An arginine near the C-terminal end of the target lay against aromatic rings from the heavy chain of the starting antibody and hydrogen-bonded to its light chain. The target was the small ribosomal subunit protein uS17c from Oomycota, possibly a single domain of it, and the binder was an antibody Fv. All structures and statements about binding here came from computational prediction, not measurement.

Target sequence: MKPFFGKIVSNKMQKSVLVEVARIVKDPKYGKYYKKTKKFMAHDEENVCNIGDFVRLSPTRPLSKRKRWNVEEITRKAEV

Starting Fv: VH: EVKLEESGGGLVQPGGSMKLSCAASGFKFRYIKMDWVRQSPEKGLEWVAEIDLEKNDYATNYAESVKGRFTISRDDSRSVVYLQMNNLKPEDTGIYYCTGGRFFYWGQGTTLTVSS VL: DIVLTQSPASLAVSLGQRATISCRASESLENDIQTYLNWFQQKAGQPPKFLIYAAANLNSGVPARFSGSGSGTDFSLIIHPVEEDDTAVYFCQQSYGTSTTFGGGTKLEIK

Modelled complex:
């Protein structure tokens, strides 16, 4: 599975973050491009991610029913 | 403030060696993948090498044009990334940028000239 | 390696008008999760600046007059309205393959 990148939108739970990933889709009816977003639950072992941080995610063994991803890298920190 | 500051460039003869350094500050260096990218008028921007985090065993990848001749390394305790360049060729001439955070943070570059 | 072909090589646009820069990839830069095409701006004497990630998402601090579109193998950077400060070389960059590659660049001048 290729790693992918997204923005942290929640870090309320211990060792878990919610990551929003955007991609572009072409509207088949009008040919216009629009953004589609999806949220992924990921493991943050050291609790180092903050809301607004950009991260690299990679697949892992299921850690819970919804948590199948690891935070591998914080590519940039949130701006205040 | 995030800062990346390259050093070690200069003039070298073909077949020679040079080591570049990049000092980093203003972020948690051990959590960030680092890259070298070079630029020349003839080839434009060219990715050179990458080095991953300690937790990924500092895994490296290289552009085919430099594989076997260049070695990227990092010292997390000093927040420095290095590029050891051996058997240099005129084609290696250019500005070398240290970059981090998947090309979000860039240094100002250091110039390498390989010429007789 | 994935080849990125930019067009045009240079472009002169009047102040306030629209600039469109194209990038074509030798293979698709997307999967079911993400698009791996980025845009950079480089002004004379400076390092590149990361403008747009995942084809259309503006990085923090990038003016809203910049936008990106496209999918698969065909992508565009659009600047509207063009301002004096936009004089620069623009590069597309892909991170889909194992080796990162950049496009050849497009020089934008304000006439």
């Amino acid at each position: 599975m290729k790693p992918f990148f997204g923005k942290i939108v929640s870090n309320k739970m211990q060792k878990s973050v919610l990551v929003e990933v955007a991609r572009i889709v072409k509207d088949p009816k009008y040919g216009k491009y629009y953004k589609k977003t999806k949220k992924f639950m990921a493991h943050d072992e050291e609790n180092v991610c903050n809301i607004g941080d950009f991260v690299r995610l990679s697949p892992t063994r299921p850690l819970s029913k919804r948590k199948r991803w690891n935070v591998e890298e914080i590519t940039r920190k949130a701006e205040v | 403030e995030v800062k990346l500051e390259e050093s070690g460039g200069g003039l070298v003869q073909p077949g020679g060696s040079m080591k570049l350094s990049c000092a980093a500050s203003g972020f948690k260096f051990r959590y960030i993948k680092m890259d070298w990218v070079r630029q020349s008028p003839e080839k434009g921007l060219e990715w050179v090498a990458e080095i991953d985090l300690e937790k990924n065993d500092y895994a490296t990848n290289y552009a085919e044009s430099v594989k076997g001749r260049f070695t990227i390394s990092r010292d997390d305790s000093r927040s420095v990334v290095y590029l050891q360049m051996n058997n240099l060729k005129p084609e290696d001439t250019g500005i070398y940028y240290c970059t981090g955070g998947r090309f979000f943070y860039w240094g100002q570059g250091t110039t390498l000239t390989v010429s007789s | 390696d994935i080849v990125l072909t930019q067009s045009p090589a240079s472009l002169a646009v009047s102040l306030g008008q629209r600039a469109t820069i194209s990038c074509r990839a030798s293979e698709s830069l997307e999967n079911d999760i993400q698009t791996y095409l980025n845009w950079f701006q480089q002004k004379a004497g400076q390092p590149p600046k990361f403008l747009i990630y995942a084809a259309a998402n503006l990085n923090s601090g990038v003016p809203a007059r910049f936008s990106g579109s496209g999918s698969g193998t065909d992508f565009s950077l659009i600047i509207h309205p063009v301002e004096e400060d936009d004089t620069a070389v623009y590069f597309c960059q892909q991170s889909y393959g194992t080796s990162t590659t950049f496009g050849g660049g497009t020089k934008l001048e304000i006439k």

Residues were numbered sequentially along each chain, not by an antibody convention. Each candidate was made from the best design up to that point, the incumbent, and compared with it.

## Candidate 1

Heavy-chain I32F and K33W were combined with light-chain A56S. I32 had grazed target E73 and I74, K33 had hydrogen-bonded through its backbone to E73, and A56 had rested against target I24. The candidate came out far behind in the prediction. No reliable pose emerged. Adjacent new rings may have crowded CDR-H1, but the replacements could not be judged separately.

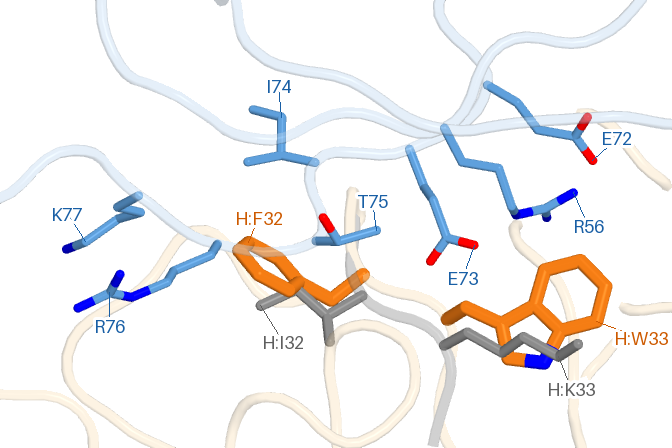
Heavy-chain I32F and K33W near target E73 and I74, with old side chains gray, new ones orange and target residues blue. The close-ups each come from a single predicted structure, whose polar contacts are dashed; the description keeps to bonds found in a majority of the models.

## Candidate 2

Heavy-chain R102Y replaced a CDR-H3 arginine that lay against target F5 and T75. Predicted binding was essentially unchanged. The tyrosine still met F5 and touched target R56 instead of T75, while heavy-chain R30 lost its salt bridge to target E46. Either large side chain could apparently cover F5, and R102 was kept.

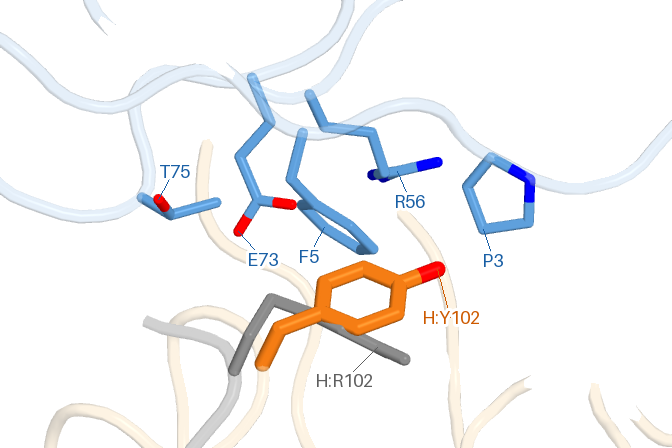
Heavy-chain R102Y with target F5, R56 and T75.

## Candidate 3

Heavy-chain G101K was paired with light-chain Y96N. The glycine had only brushed target E73 and T75, whereas Y96 had leaned on target K2 and hydrogen-bonded to it through the backbone. Together they were predicted to destabilize the complex severely. The binder could not be placed with confidence, so added bulk in CDR-H3 and the loss of the ring beside K2 were both possible causes.

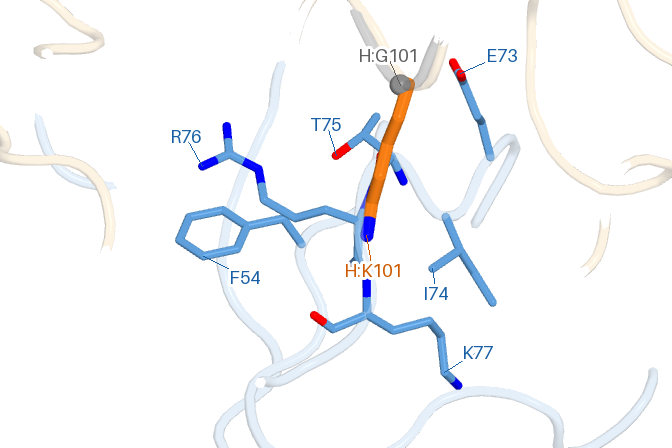
Heavy-chain G101K, laid onto the incumbent's pose, near target E73 and T75.

## Candidate 4

This candidate carried heavy-chain L53I, G101R and F104L. L53 had contacted target E73, G101 had skirted E73 and T75, and F104 had lain against target R76. A much weaker binder was expected. Its pose was uncertain. A long side chain again occupied the glycine's position, although removing a ring from R76 or changing the shape of L53 could also have mattered.

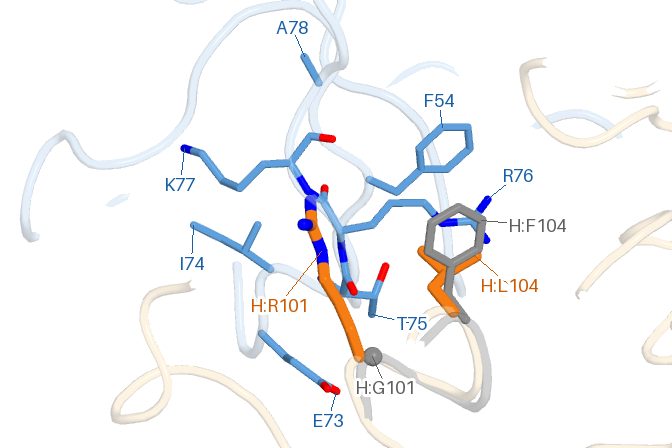
Heavy-chain G101R and F104L, laid onto the incumbent's pose, near target E73, T75 and R76.

## Candidate 5

Heavy-chain G101N, at the glycine beside target E73 and T75, accompanied light-chain Q34L. Q34 had touched target F4 and F5 and hydrogen-bonded to the F5 backbone. The pair was predicted to impair binding greatly. No dependable complex was obtained. Leucine could not supply a side-chain hydrogen bond, but the simultaneous loss of the glycine obscured any cost of that.

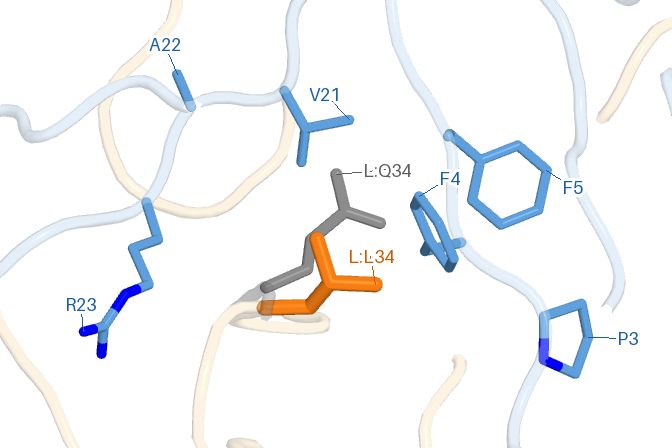
Light-chain Q34L, laid onto the incumbent's pose, near target F4 and F5.

## Candidate 6

Light-chain Y53D replaced a framework tyrosine that rested on target F54. It came out ahead in the prediction and became the incumbent. The aspartate made no steady target contact. Light-chain Q34 gained contact with target V21, and light-chain T35 settled against target I24 and hydrogen-bonded to its backbone, while heavy-chain R30 and Y31 lost bonds to target E46 and I74. Removing the ring may have let the Fv reseat, and a negative charge plausibly suited this basic target.

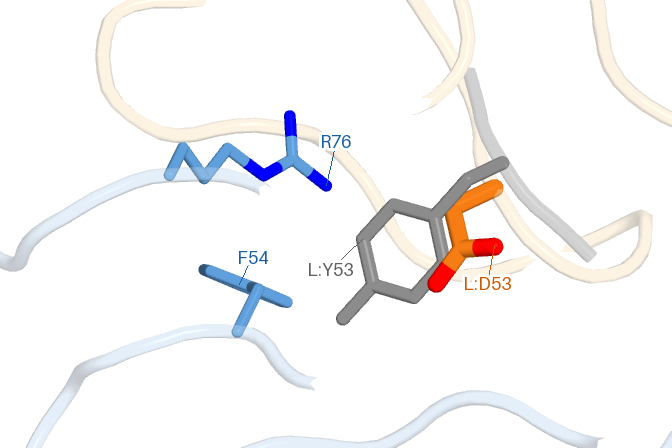
Light-chain Y53D with target F54 and R76.

## Candidate 7

Light-chain Y96W enlarged the ring that lay along target K2, at a position whose backbone also bonded to that lysine. The prediction placed it level with the incumbent. Tryptophan preserved both interactions. Heavy-chain Y31 regained its backbone hydrogen bond with target I74, but the recent light-chain contacts with target V21 and I24 disappeared. These shifts may have cancelled, and the replacement was not adopted.

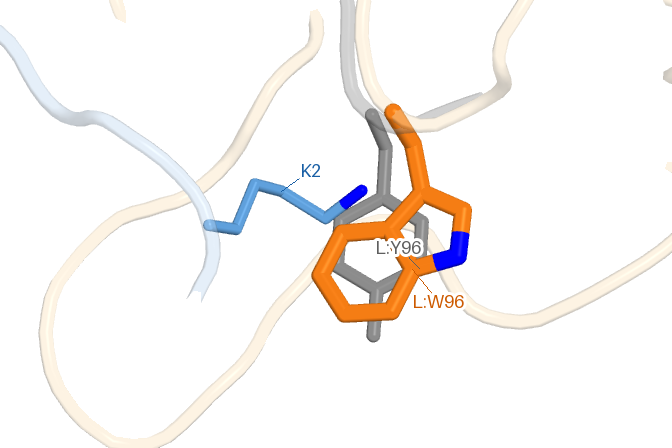
Light-chain Y96W beside target K2.

## Candidate 8

Heavy-chain G101A added just a methyl group where the glycine passed close to target E73 and T75. This was predicted to destabilize the complex sharply. No trustworthy pose remained. Because the replacement stood alone, it implicated the position directly: CDR-H3 probably needed either the empty space or a backbone conformation accessible to glycine. Either explanation also fitted the candidates bearing lysine, arginine or asparagine there.

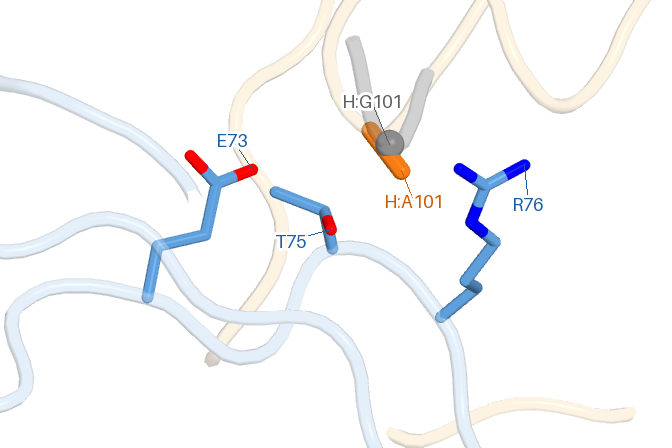
Heavy-chain G101A, laid onto the incumbent's pose, near target E73, T75 and R76.

## Candidate 9

Heavy-chain K33W and R102W were introduced with light-chain Y96L. K33 had made a backbone hydrogen bond to target E73, R102 had covered target F5 and T75, and Y96 had engaged target K2. The prediction put the candidate far behind. Its binding mode was unresolved. Positions 102 and 96 had each tolerated a different residue, which cast some suspicion on K33W without isolating it.

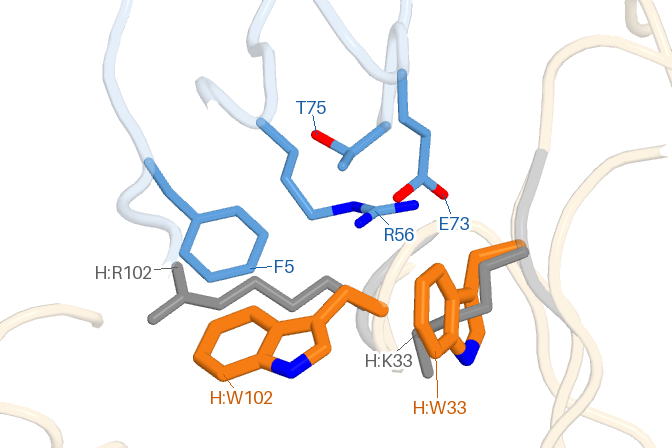
Heavy-chain R102W and K33W near target F5, R56 and E73.

## Candidate 10

Light-chain D32L and Y36L both lay in CDR-L1. D32 had made only glancing contact with target R23, while Y36 had rested on target K2 and hydrogen-bonded to the backbone of target P3. The result was expected to be a weaker binder. L32 merely grazed target M1 and R23, and L36 touched target F5 in place of K2 and P3. Heavy-chain D52 also lost its salt bridge to target R56. Losing the tyrosine's reach and hydroxyl was a plausible cause, though it was not tested alone.

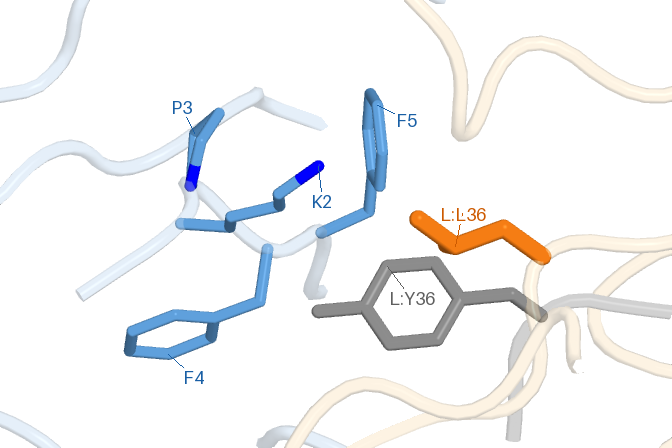
Light-chain Y36L with target K2, P3, F4 and F5.

## Candidate 11

Heavy-chain R30K, Y31H and K33W remodelled CDR-H1. In the incumbent, R30 had scarcely reached target E46, Y31 had hydrogen-bonded to E46, and the K33 backbone had bonded to target E73. Binding was predicted to be heavily impaired. The model offered no credible pose. Every candidate containing K33W had fared this way, suggesting poor accommodation of its bulk, although other replacements always accompanied it.

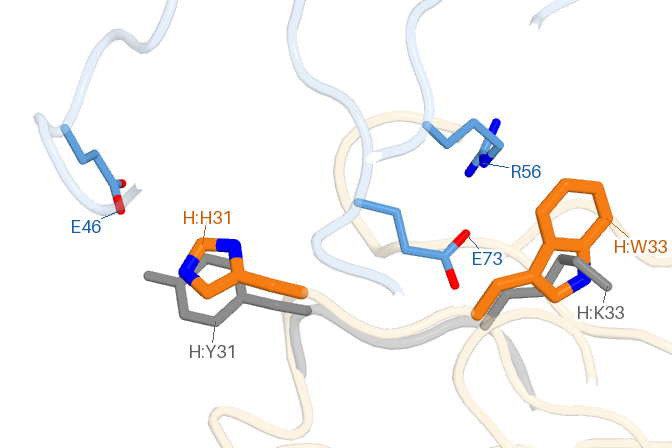
Heavy-chain K33W and Y31H near target E46, R56 and E73.

## Candidate 12

Light-chain Y96E put an acid in place of the tyrosine that flanked target K2 and bonded to it through the backbone. The predicted stability of the complex hardly moved, and the incumbent stayed. Glutamate still lay against K2 and formed a salt bridge to it, but the backbone hydrogen bond was gone. The charge pair seemed only to compensate for what it displaced.

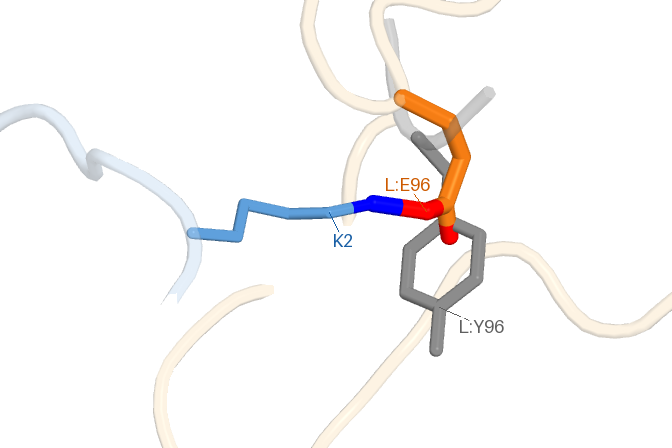
Light-chain Y96E beside target K2.

## Candidate 13

Heavy-chain F104Y, at the ring against target R76, was combined with light-chain Y96W, at the ring against target K2. The combination was predicted to improve binding and became the incumbent. Both new rings kept their partners. Light-chain D53 now formed a salt bridge with R76, and heavy-chain Y31 recovered its contact with target V48 and its backbone bond to target I74. Since Y96W alone had been neutral, the gain probably required F104Y, by itself or in concert with the tryptophan.

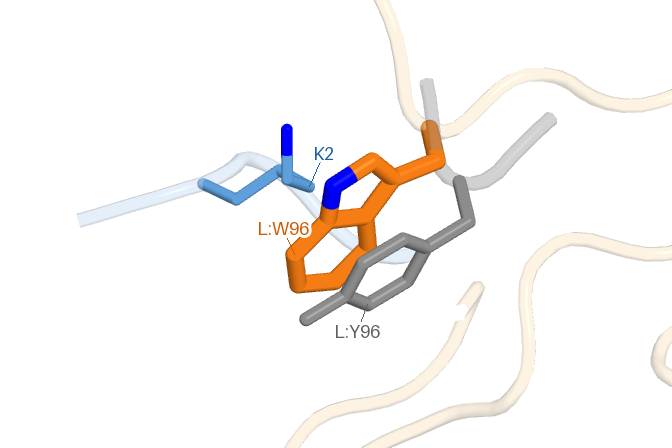
Light-chain Y96W with target K2.

## Candidate 14

Heavy-chain I32Y was paired with light-chain E30D. I32 had by then come to rest on target T75, and E30 had no persistent target contact. This candidate came out behind in the prediction. Y32 touched target I74 and T75 and hydrogen-bonded to the backbone of target K77, while D30 remained unengaged. Heavy-chain D52 lost its salt bridge to target R56, and heavy-chain K33 lay near that like-charged arginine. These electrostatic changes may have outweighed the new contacts, but neither replacement could be singled out.

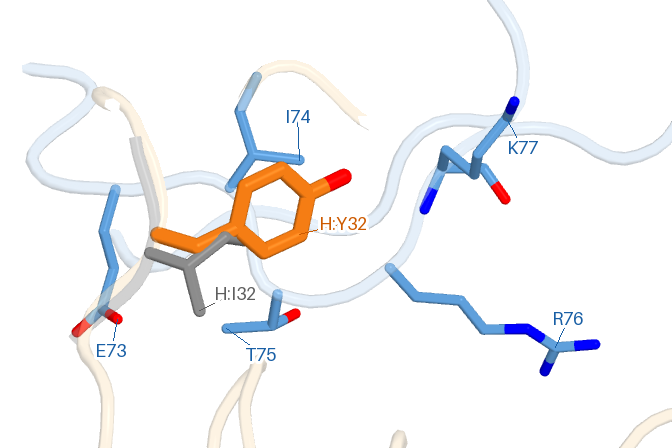
Heavy-chain I32Y with target I74, T75 and K77.

## Candidate 15

Heavy-chain I32Y was joined by light-chain D32Y and I33Y. Heavy-chain I32 had contacted target T75, light-chain D32 had brushed target R23, and light-chain I33 had lain against target F4 and F40. A stronger binder was expected, and all three replacements were retained. Heavy-chain Y32 again reached target I74, T75 and the K77 backbone. Both light-chain tyrosines lay against R23, and Y33 kept contact with F4. Heavy-chain K33 lost its bond to target E73, and D52 its bridge to target R56. Aromatic faces suit arginine's flat guanidinium group, so covering R23 may have offset those losses, although the individual contributions were not separated.

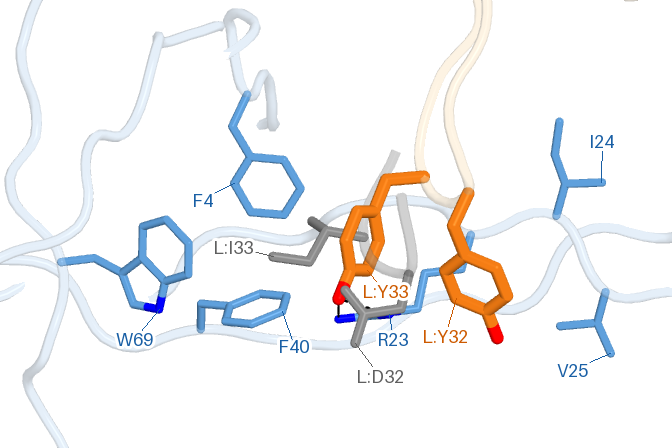
Light-chain I33Y and D32Y with target F4, R23 and F40.

## The final design and the site's preferences

Candidate 15 was the best overall, with a confidently modelled interface, and came out far ahead of the start in the prediction. It carried heavy-chain I32Y and F104Y and light-chain D32Y, I33Y, Y53D and Y96W.

Final Fv: VH: EVKLEESGGGLVQPGGSMKLSCAASGFKFRYYKMDWVRQSPEKGLEWVAEIDLEKNDYATNYAESVKGRFTISRDDSRSVVYLQMNNLKPEDTGIYYCTGGRFYYWGQGTTLTVSS VL: DIVLTQSPASLAVSLGQRATISCRASESLENYYQTYLNWFQQKAGQPPKFLIDAAANLNSGVPARFSGSGSGTDFSLIIHPVEEDDTAVYFCQQSWGTSTTFGGGTKLEIK

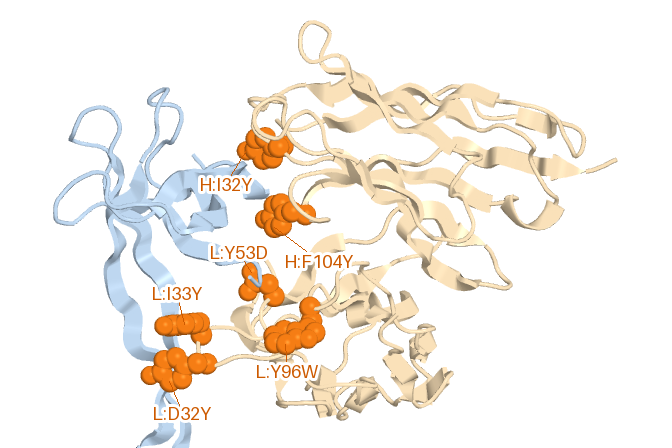
The final complex, with the target pale blue, the binder pale orange and side chains that differ from the start as orange spheres.

The predictions favored aromatic rings against the target's basic side chains. Heavy-chain Y104 and Y105 lay against target R76, with light-chain D53 supplying a countercharge, and light-chain Y32 and Y33 covered target R23. Beside target K2, light-chain position 96 accepted tyrosine, tryptophan or glutamate about equally.

The favored design also used residues that both packed and hydrogen-bonded to exposed target backbone: heavy-chain Y31 at I74, Y32 at K77 and K55 at V71 and E72, and light-chain Q34 at F5 and Y36 at P3. Heavy-chain position 102 suited arginine or tyrosine over target F5.

Above all, the predictions favored keeping heavy-chain G101, where even alanine was not tolerated. Less certainly, because they were never tried alone, they argued against tryptophan at heavy-chain position 33 and leucine at light-chain position 36.